Biochemist: The target is the cytoplasmic chaperone TorD from Psychrobacter: MREIDKLLSPLEALQKAVETAGGQTELAKSIDPNQEKLKQQNIWNWLNRDKKTSAKWVVKVSQATGVSCHELRPDIFPEPANDPSNQQDLA

The starting antibody Fv is: VH: QVQLVESGGGLVQPGRSLRLSCAASGFTLSDYNMHWVRQVPGKGLEWVSGIIAISGYTVYADFVKGRFTIARDNAKNSLFLQMNSLRAEDTALYYCAKDAPVDSYGNRGMDVWGQGTTVTVSS VL: AIQMTQSPSSLSASVGDRVTITCRTSQTVYNQLNWYQQKPGKAPKLLIYDASRLQSGVPSRFSGSGYGTDFTLTISSLQPEDFATYFCQQKFSNPRAFGQGTKVEIK

The predicted pose of the binder on its target:
């Protein structure tokens, strides 16, 4: 492959995560079903104010939606050197 | 070594219930997003339901919403599908499937499937 | 739900042929399109993920391309073990959706 895959911006990756979950409320519930620590308003702020996923929540957004940490926050999660044996070193 | 084995299928009359089971071995089921996918004879594959690993949150296709319930029992390392109010159109081979781990490019897809269990809904 | 249409529904080909299968989606799925192979009596097997990336252990004669709504699976030189049914699957949104399948048969 001589051209890189088209990369989403951090905002586009977050929009994909929201769409995958079925909406902002559904994303919040997919991570925190009782919405005690993560609410729809937090996700609204990420979309409209921050234009990116919160660093605190990025791993859980990734786990719930299948959108990678690299796509969501490339500034924090650089692309790995290895192919499919990627290591996830965040808990 | 990583394996999924479905059971609980059979012949059942419309309006009745069945409970499908999926036993996982070689991995901890609760670490991965899990799915039920069915295959209608002579047609393609249909996604039925999923469960989110980190939260246990459940999602359903519209055609089963309110009738089917996905659940997991972490102590038994097993996934279940409770199917109520069964209809003839629910006749299919039902697969249990595991998502691949999320890597730097995201969720690769369902990388481990069982062999399926057949549900036949007929008068 | 995102509608998925594969073409053709079936095809006959000889060993060594180049085979092309297409998948069209009703709205953009970006690169979130997978290809699965299924042989009779067996579960589906992941071949291609993210439109163009080969799953581990998949021969290099398989390739995928596309972005948005139009996607292609290509087998550059068909082998006897490649006679199977192929499904595209979008993973962009719930509910997930599969194409109706393309059966590749020996000529």
């Amino acid at each position: 492959m001589r051209e890189i895959d088209k990369l989403l911006s951090p905002l586009e990756a977050l929009q994909k995560a929201v769409e995958t979950a079925g909406g902002q409320t559904e994303l919040a519930k997919s991570i925190d079903p009782n919405q005690e620590k993560l609410k729809q308003q937090n996700i609204w702020n990420w979309l409209n104010r921050d234009k990116k996923t919160s660093a605190k929540w990025v791993v859980k957004v990734s786990q719930a939606t299948g959108v990678s940490c690299h796509e969501l926050r490339p500034d924090i999660f650089p692309e790995p050197a290895n192919d499919p044996s990627n290591q996830q070193d965040l808990a | 070594q990583v394996q999924l084995v479905e059971s609980g299928g059979g012949l059942v009359q419309p309006g009745r219930s069945l409970r499908l089971s999926c036993a996982a071995s070689g991995f901890t089921l609760s670490d991965y997003n899990m799915h039920w996918v069915r295959q209608v004879p002579g047609k393609g594959l249909e996604w039925v339901s999923g469960i989110i690993a980190i939260s246990g949150y459940t999602v359903y296709a519209d055609f089963v919403k309110g009738r089917f319930t996905i659940a997991r029992d972490n102590a038994k390392n097993s996934l279940f599908l409770q199917m109520n109010s069964l209809r003839a159109e629910d006749t299919a081979l039902y697969y249990c499937a595991k998502d691949a781990p999320v890597d730097s490019y995201g969720n690769r897809g369902m990388d481990v499937w069982g062999q399926g269990t057949t549900v036949t809904v007929s008068s | 739900a995102i509608q998925m249409t594969q073409s053709p529904s079936s095809l006959s080909a000889s060993v060594g042929d180049r085979v092309t299968i297409t998948c069209r989606t009703s709205q953009t799925v970006y690169n979130q399109l997978n290809w699965y192979q299924q042989k009779p009596g067996k579960a589906p097997k992941l071949l291609i993920y993210d439109a163009s990336r080969l799953q581990s252990g998949v021969p290099s004669r398989f390739s995928g391309s596309g972005y948005g709504t139009d996607f292609t699976l290509t087998i550059s030189s068909l082998q006897p073990e490649d006679f199977a049914t192929y499904f595209c699957q979008q993973k962009f949104s719930n509910p997930r959706a599969f194409g109706q399948g393309t059966k590749v048969e020996i000529k």

Structural biologist: Everything said here about structures and binding comes from computational prediction, not from measurement.

Biochemist: Numbering sequentially along each chain, the first mutant changes heavy Ile54 to Leu and heavy Ser104 to Asp. How does it fare?

Structural biologist: The pair is predicted to be severely damaging. In the starting design, heavy Ile54 in CDR-H2 rests against target Ile31, Lys60 and Gln63. Heavy Ser104 in CDR-H3 touches target Pro80 and hydrogen-bonds through its backbone to target Ser68. The mutant cannot be placed reliably on the target, and the effects of altered branching and added charge cannot be separated. The starting sequence remains the working design.

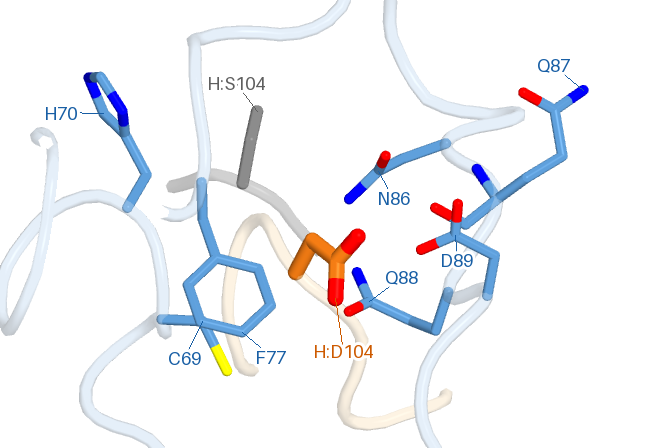
Heavy Ser104 to Asp is laid onto the earlier pose, with the old side chain gray, the new one orange, and target residues including His70, Phe77 and Asp89 blue. These views use one predicted model apiece and draw its polar contacts as dashes; the text goes by what most predictions agree on, which may be fewer bonds.

Biochemist: What about heavy Asn107 to Lys?

Structural biologist: Predicted binding is reduced. This CDR-H3 asparagine lies against target Gly66, with a hydrogen bond joining their backbones. Lysine finds no lasting partner, and heavy Tyr105 trades its hydrogen bond to target Glu79 for contact with Pro80. Even a backbone bond may depend on the side chain fitting its surroundings.

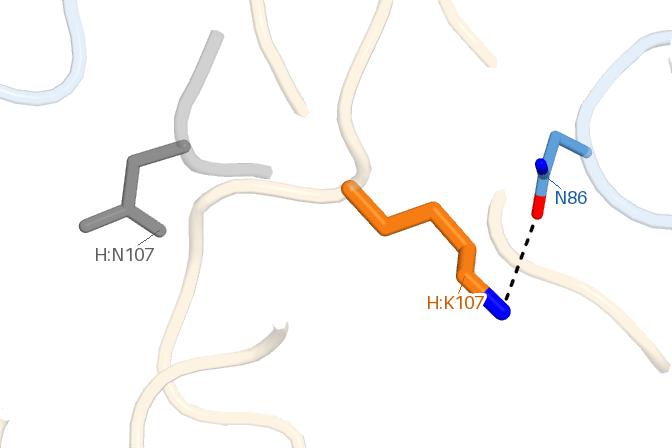
Heavy Asn107 to Lys is shown near target Asn86, with the old binder laid onto the new pose.

Biochemist: And light Ser93 to Leu, in CDR-L3?

Structural biologist: It comes out behind in the prediction. Either residue touches target Glu19, but with leucine the antibody shifts. CDR-H3 loses hydrogen bonds to target Gly66, Ser68 and Glu79 while picking up contacts with His70, Phe77 and Pro78. The cost of the extra bulk seems to be paid elsewhere in the interface.

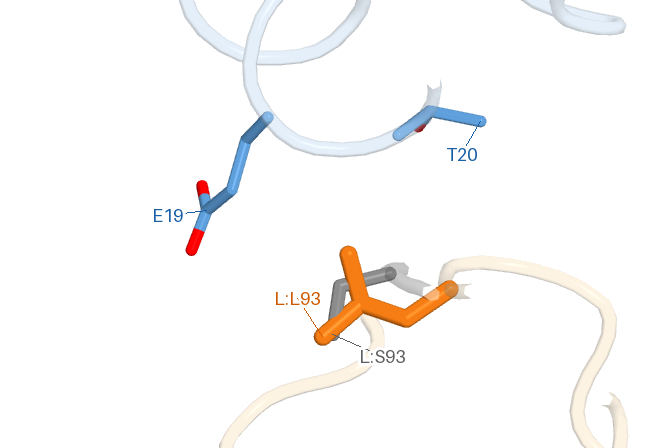
Light Ser93 to Leu is shown with target Glu19 and Thr20.

Biochemist: What does heavy Asp103 to Ser do?

Structural biologist: Predicted binding is greatly reduced. This CDR-H3 aspartate only grazes target Ser68, yet the mutant has no dependable bound arrangement. The contacts do not explain that, though aspartate might help shape the loop.

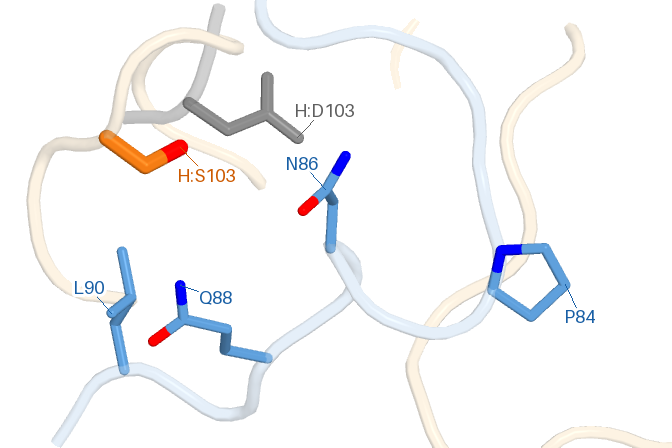
Heavy Asp103 to Ser is shown with target Pro84, Asn86, Gln88 and Leu90.

Biochemist: How does heavy Ile54 to Thr compare?

Structural biologist: It is predicted to be damaging. Where isoleucine spans target Ile31, Lys60 and Gln63, threonine just brushes Gln63. The antibody moves, bringing heavy Val102 against target Ser62 and Gln63 but losing contacts with Glu79 and Leu8. Threonine is probably too small and polar for a patch formed by isoleucine and the hydrocarbon portions of lysine and glutamine.

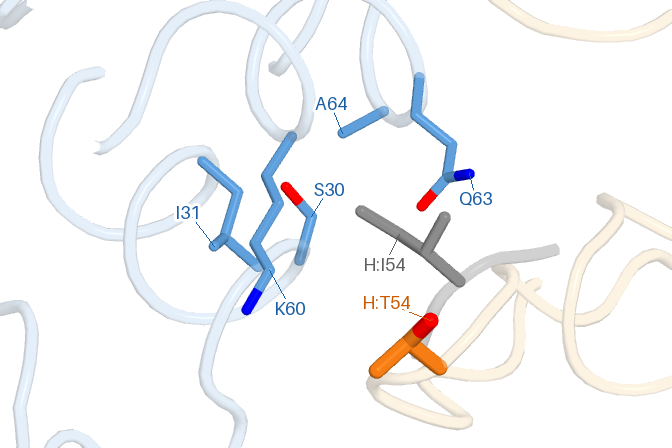
Heavy Ile54 to Thr is shown among target residues including Ile31, Lys60 and Gln63.

Biochemist: What happens with heavy Val102 to Gln together with heavy Ser104 to Gln?

Structural biologist: That mutant comes out behind in the prediction. Heavy Val102 only skims target Ser62 and Gly66, whereas glutamine hydrogen-bonds to both the side chain and backbone of Ser62. Heavy Gln104 still touches target Pro80 but lacks the backbone bond to Ser68, and heavy Tyr105 loses its bond to target Glu79. The new bonds apparently do not compensate, although neither mutation can be blamed alone.

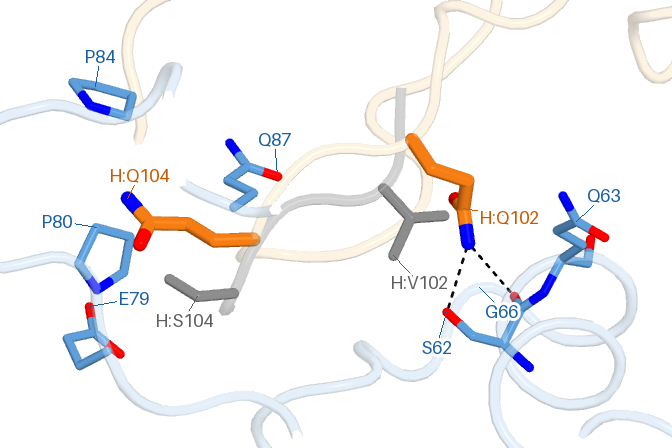
Heavy Val102 to Gln and Ser104 to Gln are shown with target residues including Ser62, Glu79 and Pro80.

Biochemist: And heavy Ser55 to Leu?

Structural biologist: It is predicted to be highly damaging. This CDR-H2 serine hydrogen-bonds to the backbone of target Ser30 and nestles against Ile31 and Pro33. With leucine, no convincing complex emerges. Leucine has no hydroxyl and is likely too large for so close an approach.

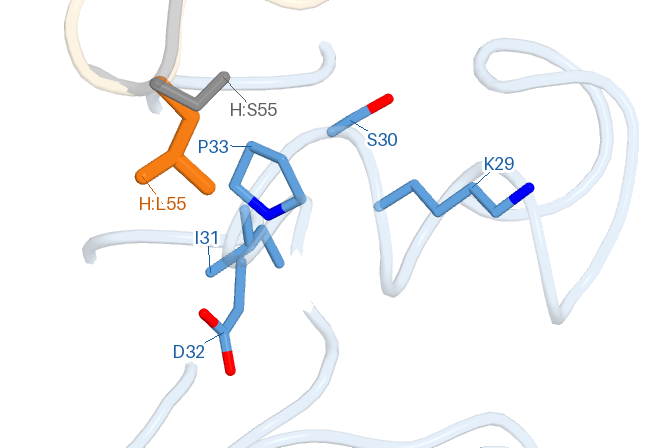
Heavy Ser55 to Leu is laid onto the earlier pose beside target Lys29 through Pro33.

Biochemist: What about light Gln32 to Arg, in CDR-L1?

Structural biologist: Predicted binding is improved, and this becomes the working design. Glutamine simply leans on target Lys16. Arginine keeps that contact and adds hydrogen bonds to the backbone of target Thr65 and Gly66, while heavy Ile52 gains contact with target Ser30. The guanidinium group is a good donor to backbone carbonyls, which plausibly outweighs having the lysine's positive charge nearby.

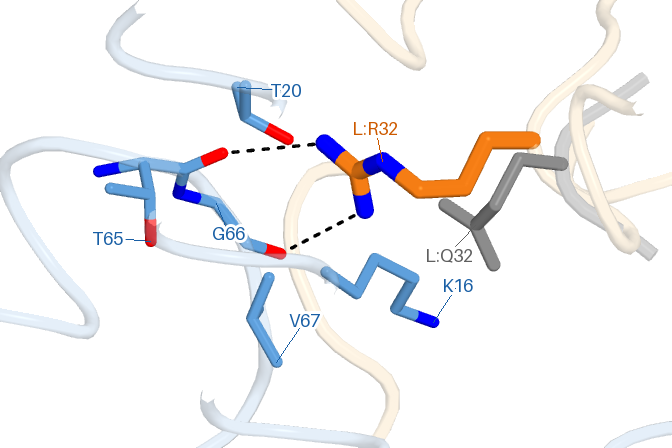
Light Gln32 to Arg is shown with target residues including Lys16, Thr65 and Gly66.

Biochemist: How does light Phe92 to Asn fare?

Structural biologist: It comes out ahead in the prediction and joins light Arg32 in the working design. The CDR-L3 phenylalanine lies across target Lys16 and Glu19, with its backbone bonded to Thr20. Asparagine keeps that bond, adds one between the two backbones, and hydrogen-bonds to Glu19, although light Arg32 lets go of target Gly66. This charged helix face may suit a smaller residue better than an aromatic ring.

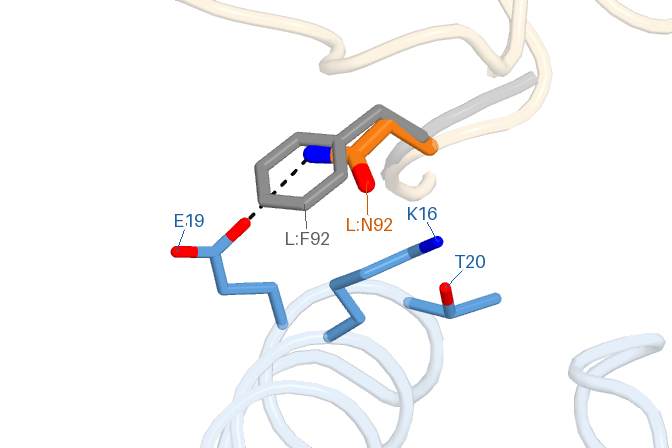
Light Phe92 to Asn is shown with target Lys16, Glu19 and Thr20.

Biochemist: And heavy Arg108 to Lys?

Structural biologist: Predicted binding is essentially unchanged. This CDR-H3 arginine has no consistent target partner, and lysine scarcely reaches target Asp89, so a swap that preserves the charge seems to disturb little. The working design stays as it is.

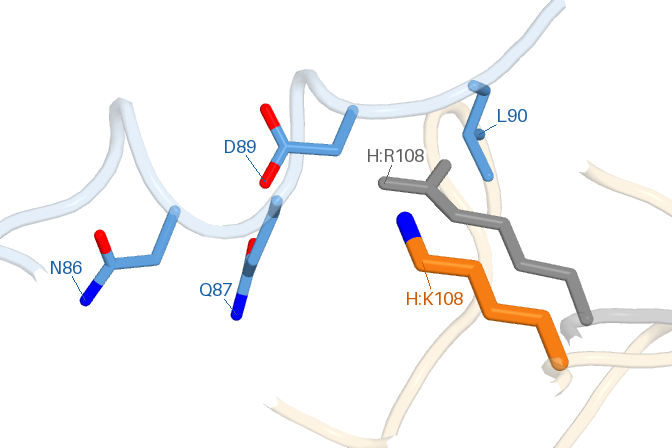
Heavy Arg108 to Lys is shown with target Asn86, Gln87, Asp89 and Leu90.

Biochemist: What does light Arg32 to Lys do?

Structural biologist: It falls far behind in the prediction. In the working design, arginine rests on target Lys16 and hydrogen-bonds to Thr20 and the Thr65 backbone. Lysine forms a salt bridge with target Glu71, but loses those bonds and remains near the like charge of Lys16. Arginine's value therefore seems to lie in its reach and spread of hydrogen-bond donors more than its charge.

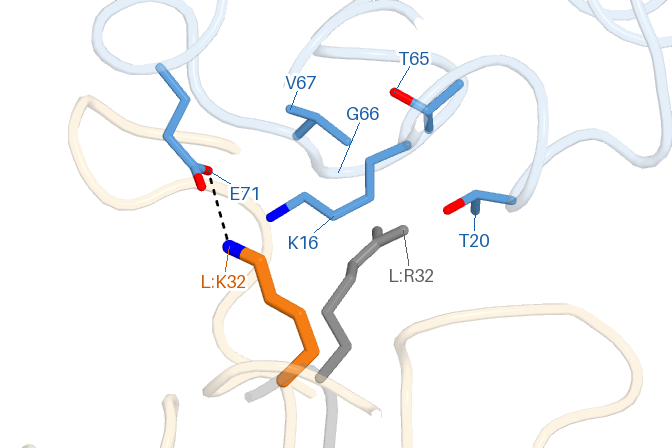
Light Arg32 to Lys is shown with target residues including Lys16, Thr20, Thr65 and Glu71.

Biochemist: And light Arg32 to Ala?

Structural biologist: Predicted binding is sharply reduced, and the antibody has no reliable placement. A methyl group cannot link target Thr20 and Thr65, which fits the idea that those hydrogen bonds matter. Arginine stays.

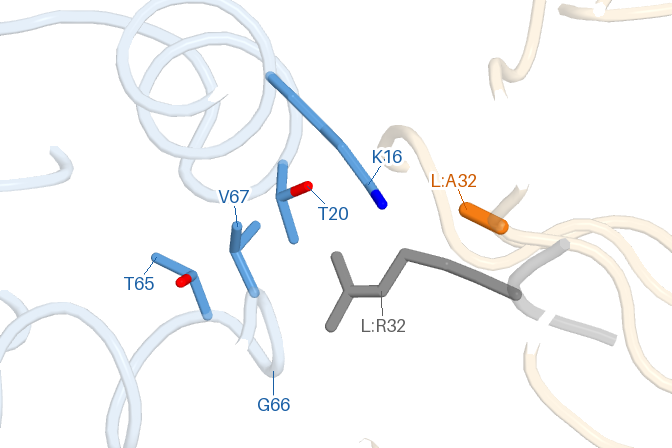
Light Arg32 to Ala is shown with target residues including Lys16, Thr20 and Thr65.

Biochemist: What happens when heavy Arg108 to Lys is combined with light Pro95 to Arg?

Structural biologist: The pair is predicted to be advantageous, and both mutations enter the working design. Neither position holds a stable target contact before or after. Elsewhere, light Asn94 gains contact with target Thr20 and a hydrogen bond to the Ala64 backbone, and light Tyr30 meets target Leu8. Some heavy-chain packing against target Glu26 and Gly66 is lost. Since heavy Lys108 alone makes little difference, replacing the proline may let CDR-L3 settle differently, though the two mutations could act together.

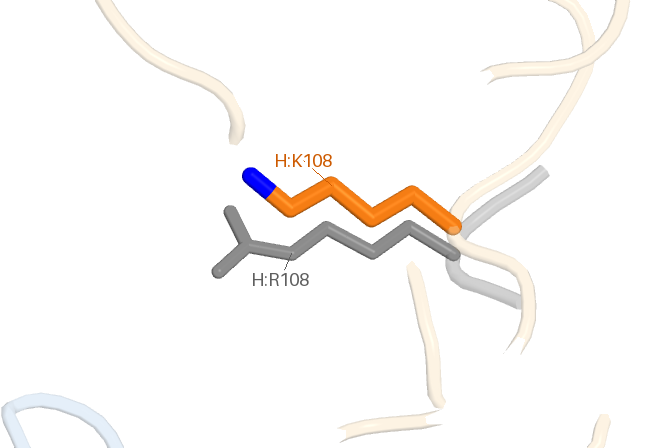
Heavy Arg108 to Lys is shown with no target residue near enough to draw.

Biochemist: How about heavy Ser55 to Ile with light Leu54 to Ser?

Structural biologist: Together they are predicted to be damaging. Heavy Ile55 touches target Ser30 and Ile31 but lacks serine's hydrogen bond. The antibody repositions, and heavy Ile54 comes away from target Ile31 and Lys60. Light position 54, in CDR-L2, goes from no regular contact to glancing ones with target Asn86 and Asp89. The earlier leucine mutant casts suspicion on heavy position 55, but this pair does not isolate it.

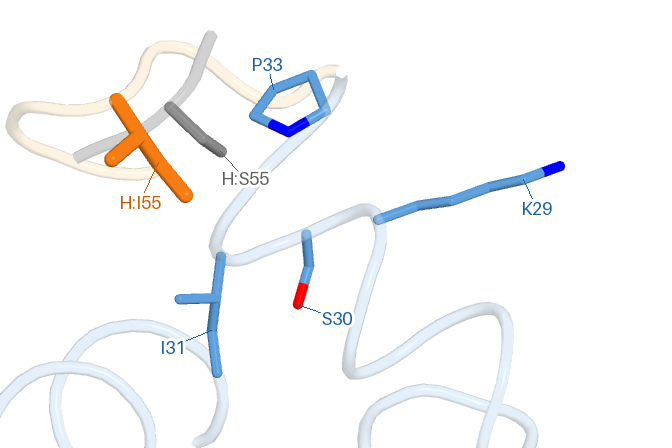
Heavy Ser55 to Ile is shown with target Lys29, Ser30, Ile31 and Pro33.

Biochemist: What about light Asn92 to Ala?

Structural biologist: It is predicted to be tolerated, with no clear gain, so asparagine stays. Alanine gives up the hydrogen bond to target Glu19 but keeps the backbone bond to Thr20. The Glu19 bond thus looks dispensable, and the earlier gain at this position may owe more to removing phenylalanine's bulk.

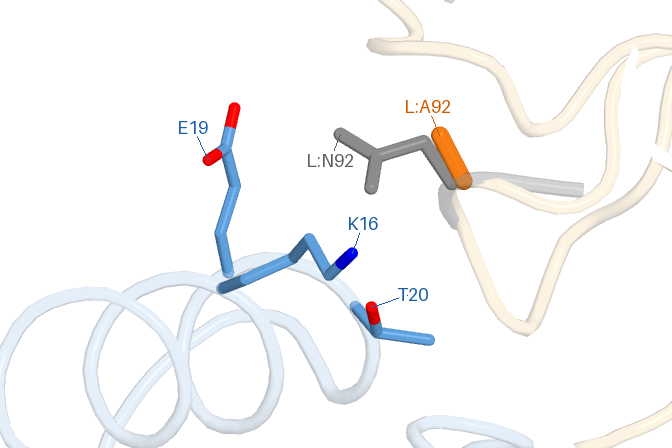
Light Asn92 to Ala is shown with target Lys16, Glu19 and Thr20.

Biochemist: And heavy Ser104 to Arg?

Structural biologist: Predicted binding is about the same, and the mutation is not kept. In the current working design, serine only brushes target Ser68 and His70. Arginine makes a backbone hydrogen bond to Ser68 and lies against Pro80, but heavy Val102 and Tyr105 lose their packing against target Gln63 and Asp83, respectively. The gains and losses may simply cancel.

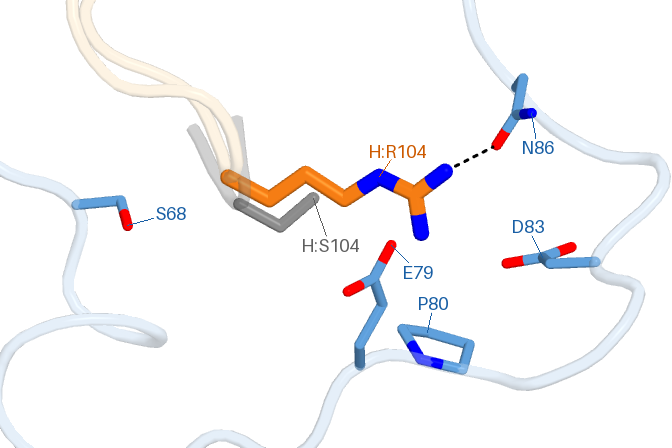
Heavy Ser104 to Arg is shown with target residues including Ser68, Pro80 and Asp83.

Biochemist: Which design is best overall?

Structural biologist: The one carrying light Gln32 to Arg, light Phe92 to Asn, light Pro95 to Arg and heavy Arg108 to Lys. It comes out far ahead of the start in the prediction, with a confidently modelled interface.

Its sequence is: VH: QVQLVESGGGLVQPGRSLRLSCAASGFTLSDYNMHWVRQVPGKGLEWVSGIIAISGYTVYADFVKGRFTIARDNAKNSLFLQMNSLRAEDTALYYCAKDAPVDSYGNKGMDVWGQGTTVTVSS VL: AIQMTQSPSSLSASVGDRVTITCRTSQTVYNRLNWYQQKPGKAPKLLIYDASRLQSGVPSRFSGSGYGTDFTLTISSLQPEDFATYFCQQKNSNRRAFGQGTKVEIK

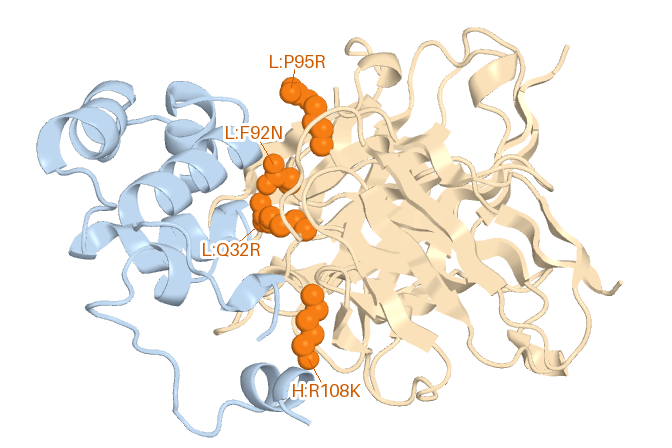
The whole final complex is shown with the target pale blue, the binder pale orange, and side chains that differ from the start as orange spheres.

Biochemist: So what does this target want from a binder?

Structural biologist: On the light chain, the predictions favor arginine at 32, hydrogen-bonding to target Thr20 and the Thr65 backbone. They favor a compact residue at light 92, either asparagine or alanine, whose backbone joins that of light Asn94 in holding target Thr20. Light Arg95, paired with heavy Lys108, appears to help indirectly.

On the heavy chain, they favor hydrophobic Ile54 against target Ile31, Lys60 and Gln63, and small, polar Ser55 at the target Ser30 backbone. Heavy Tyr57 bonds to target Glu26 alongside them, though no mutant probes it. In CDR-H3, they favor keeping Asn107 at the target Gly66 backbone, and Asp103 despite its slight contact.

They argue against lysine or alanine at light 32, leucine at light 93, threonine at heavy 54 and bulky hydrophobic residues at heavy 55. Overall, the predictions favor side chains that fit closely enough to preserve hydrogen bonds to the target's exposed backbone.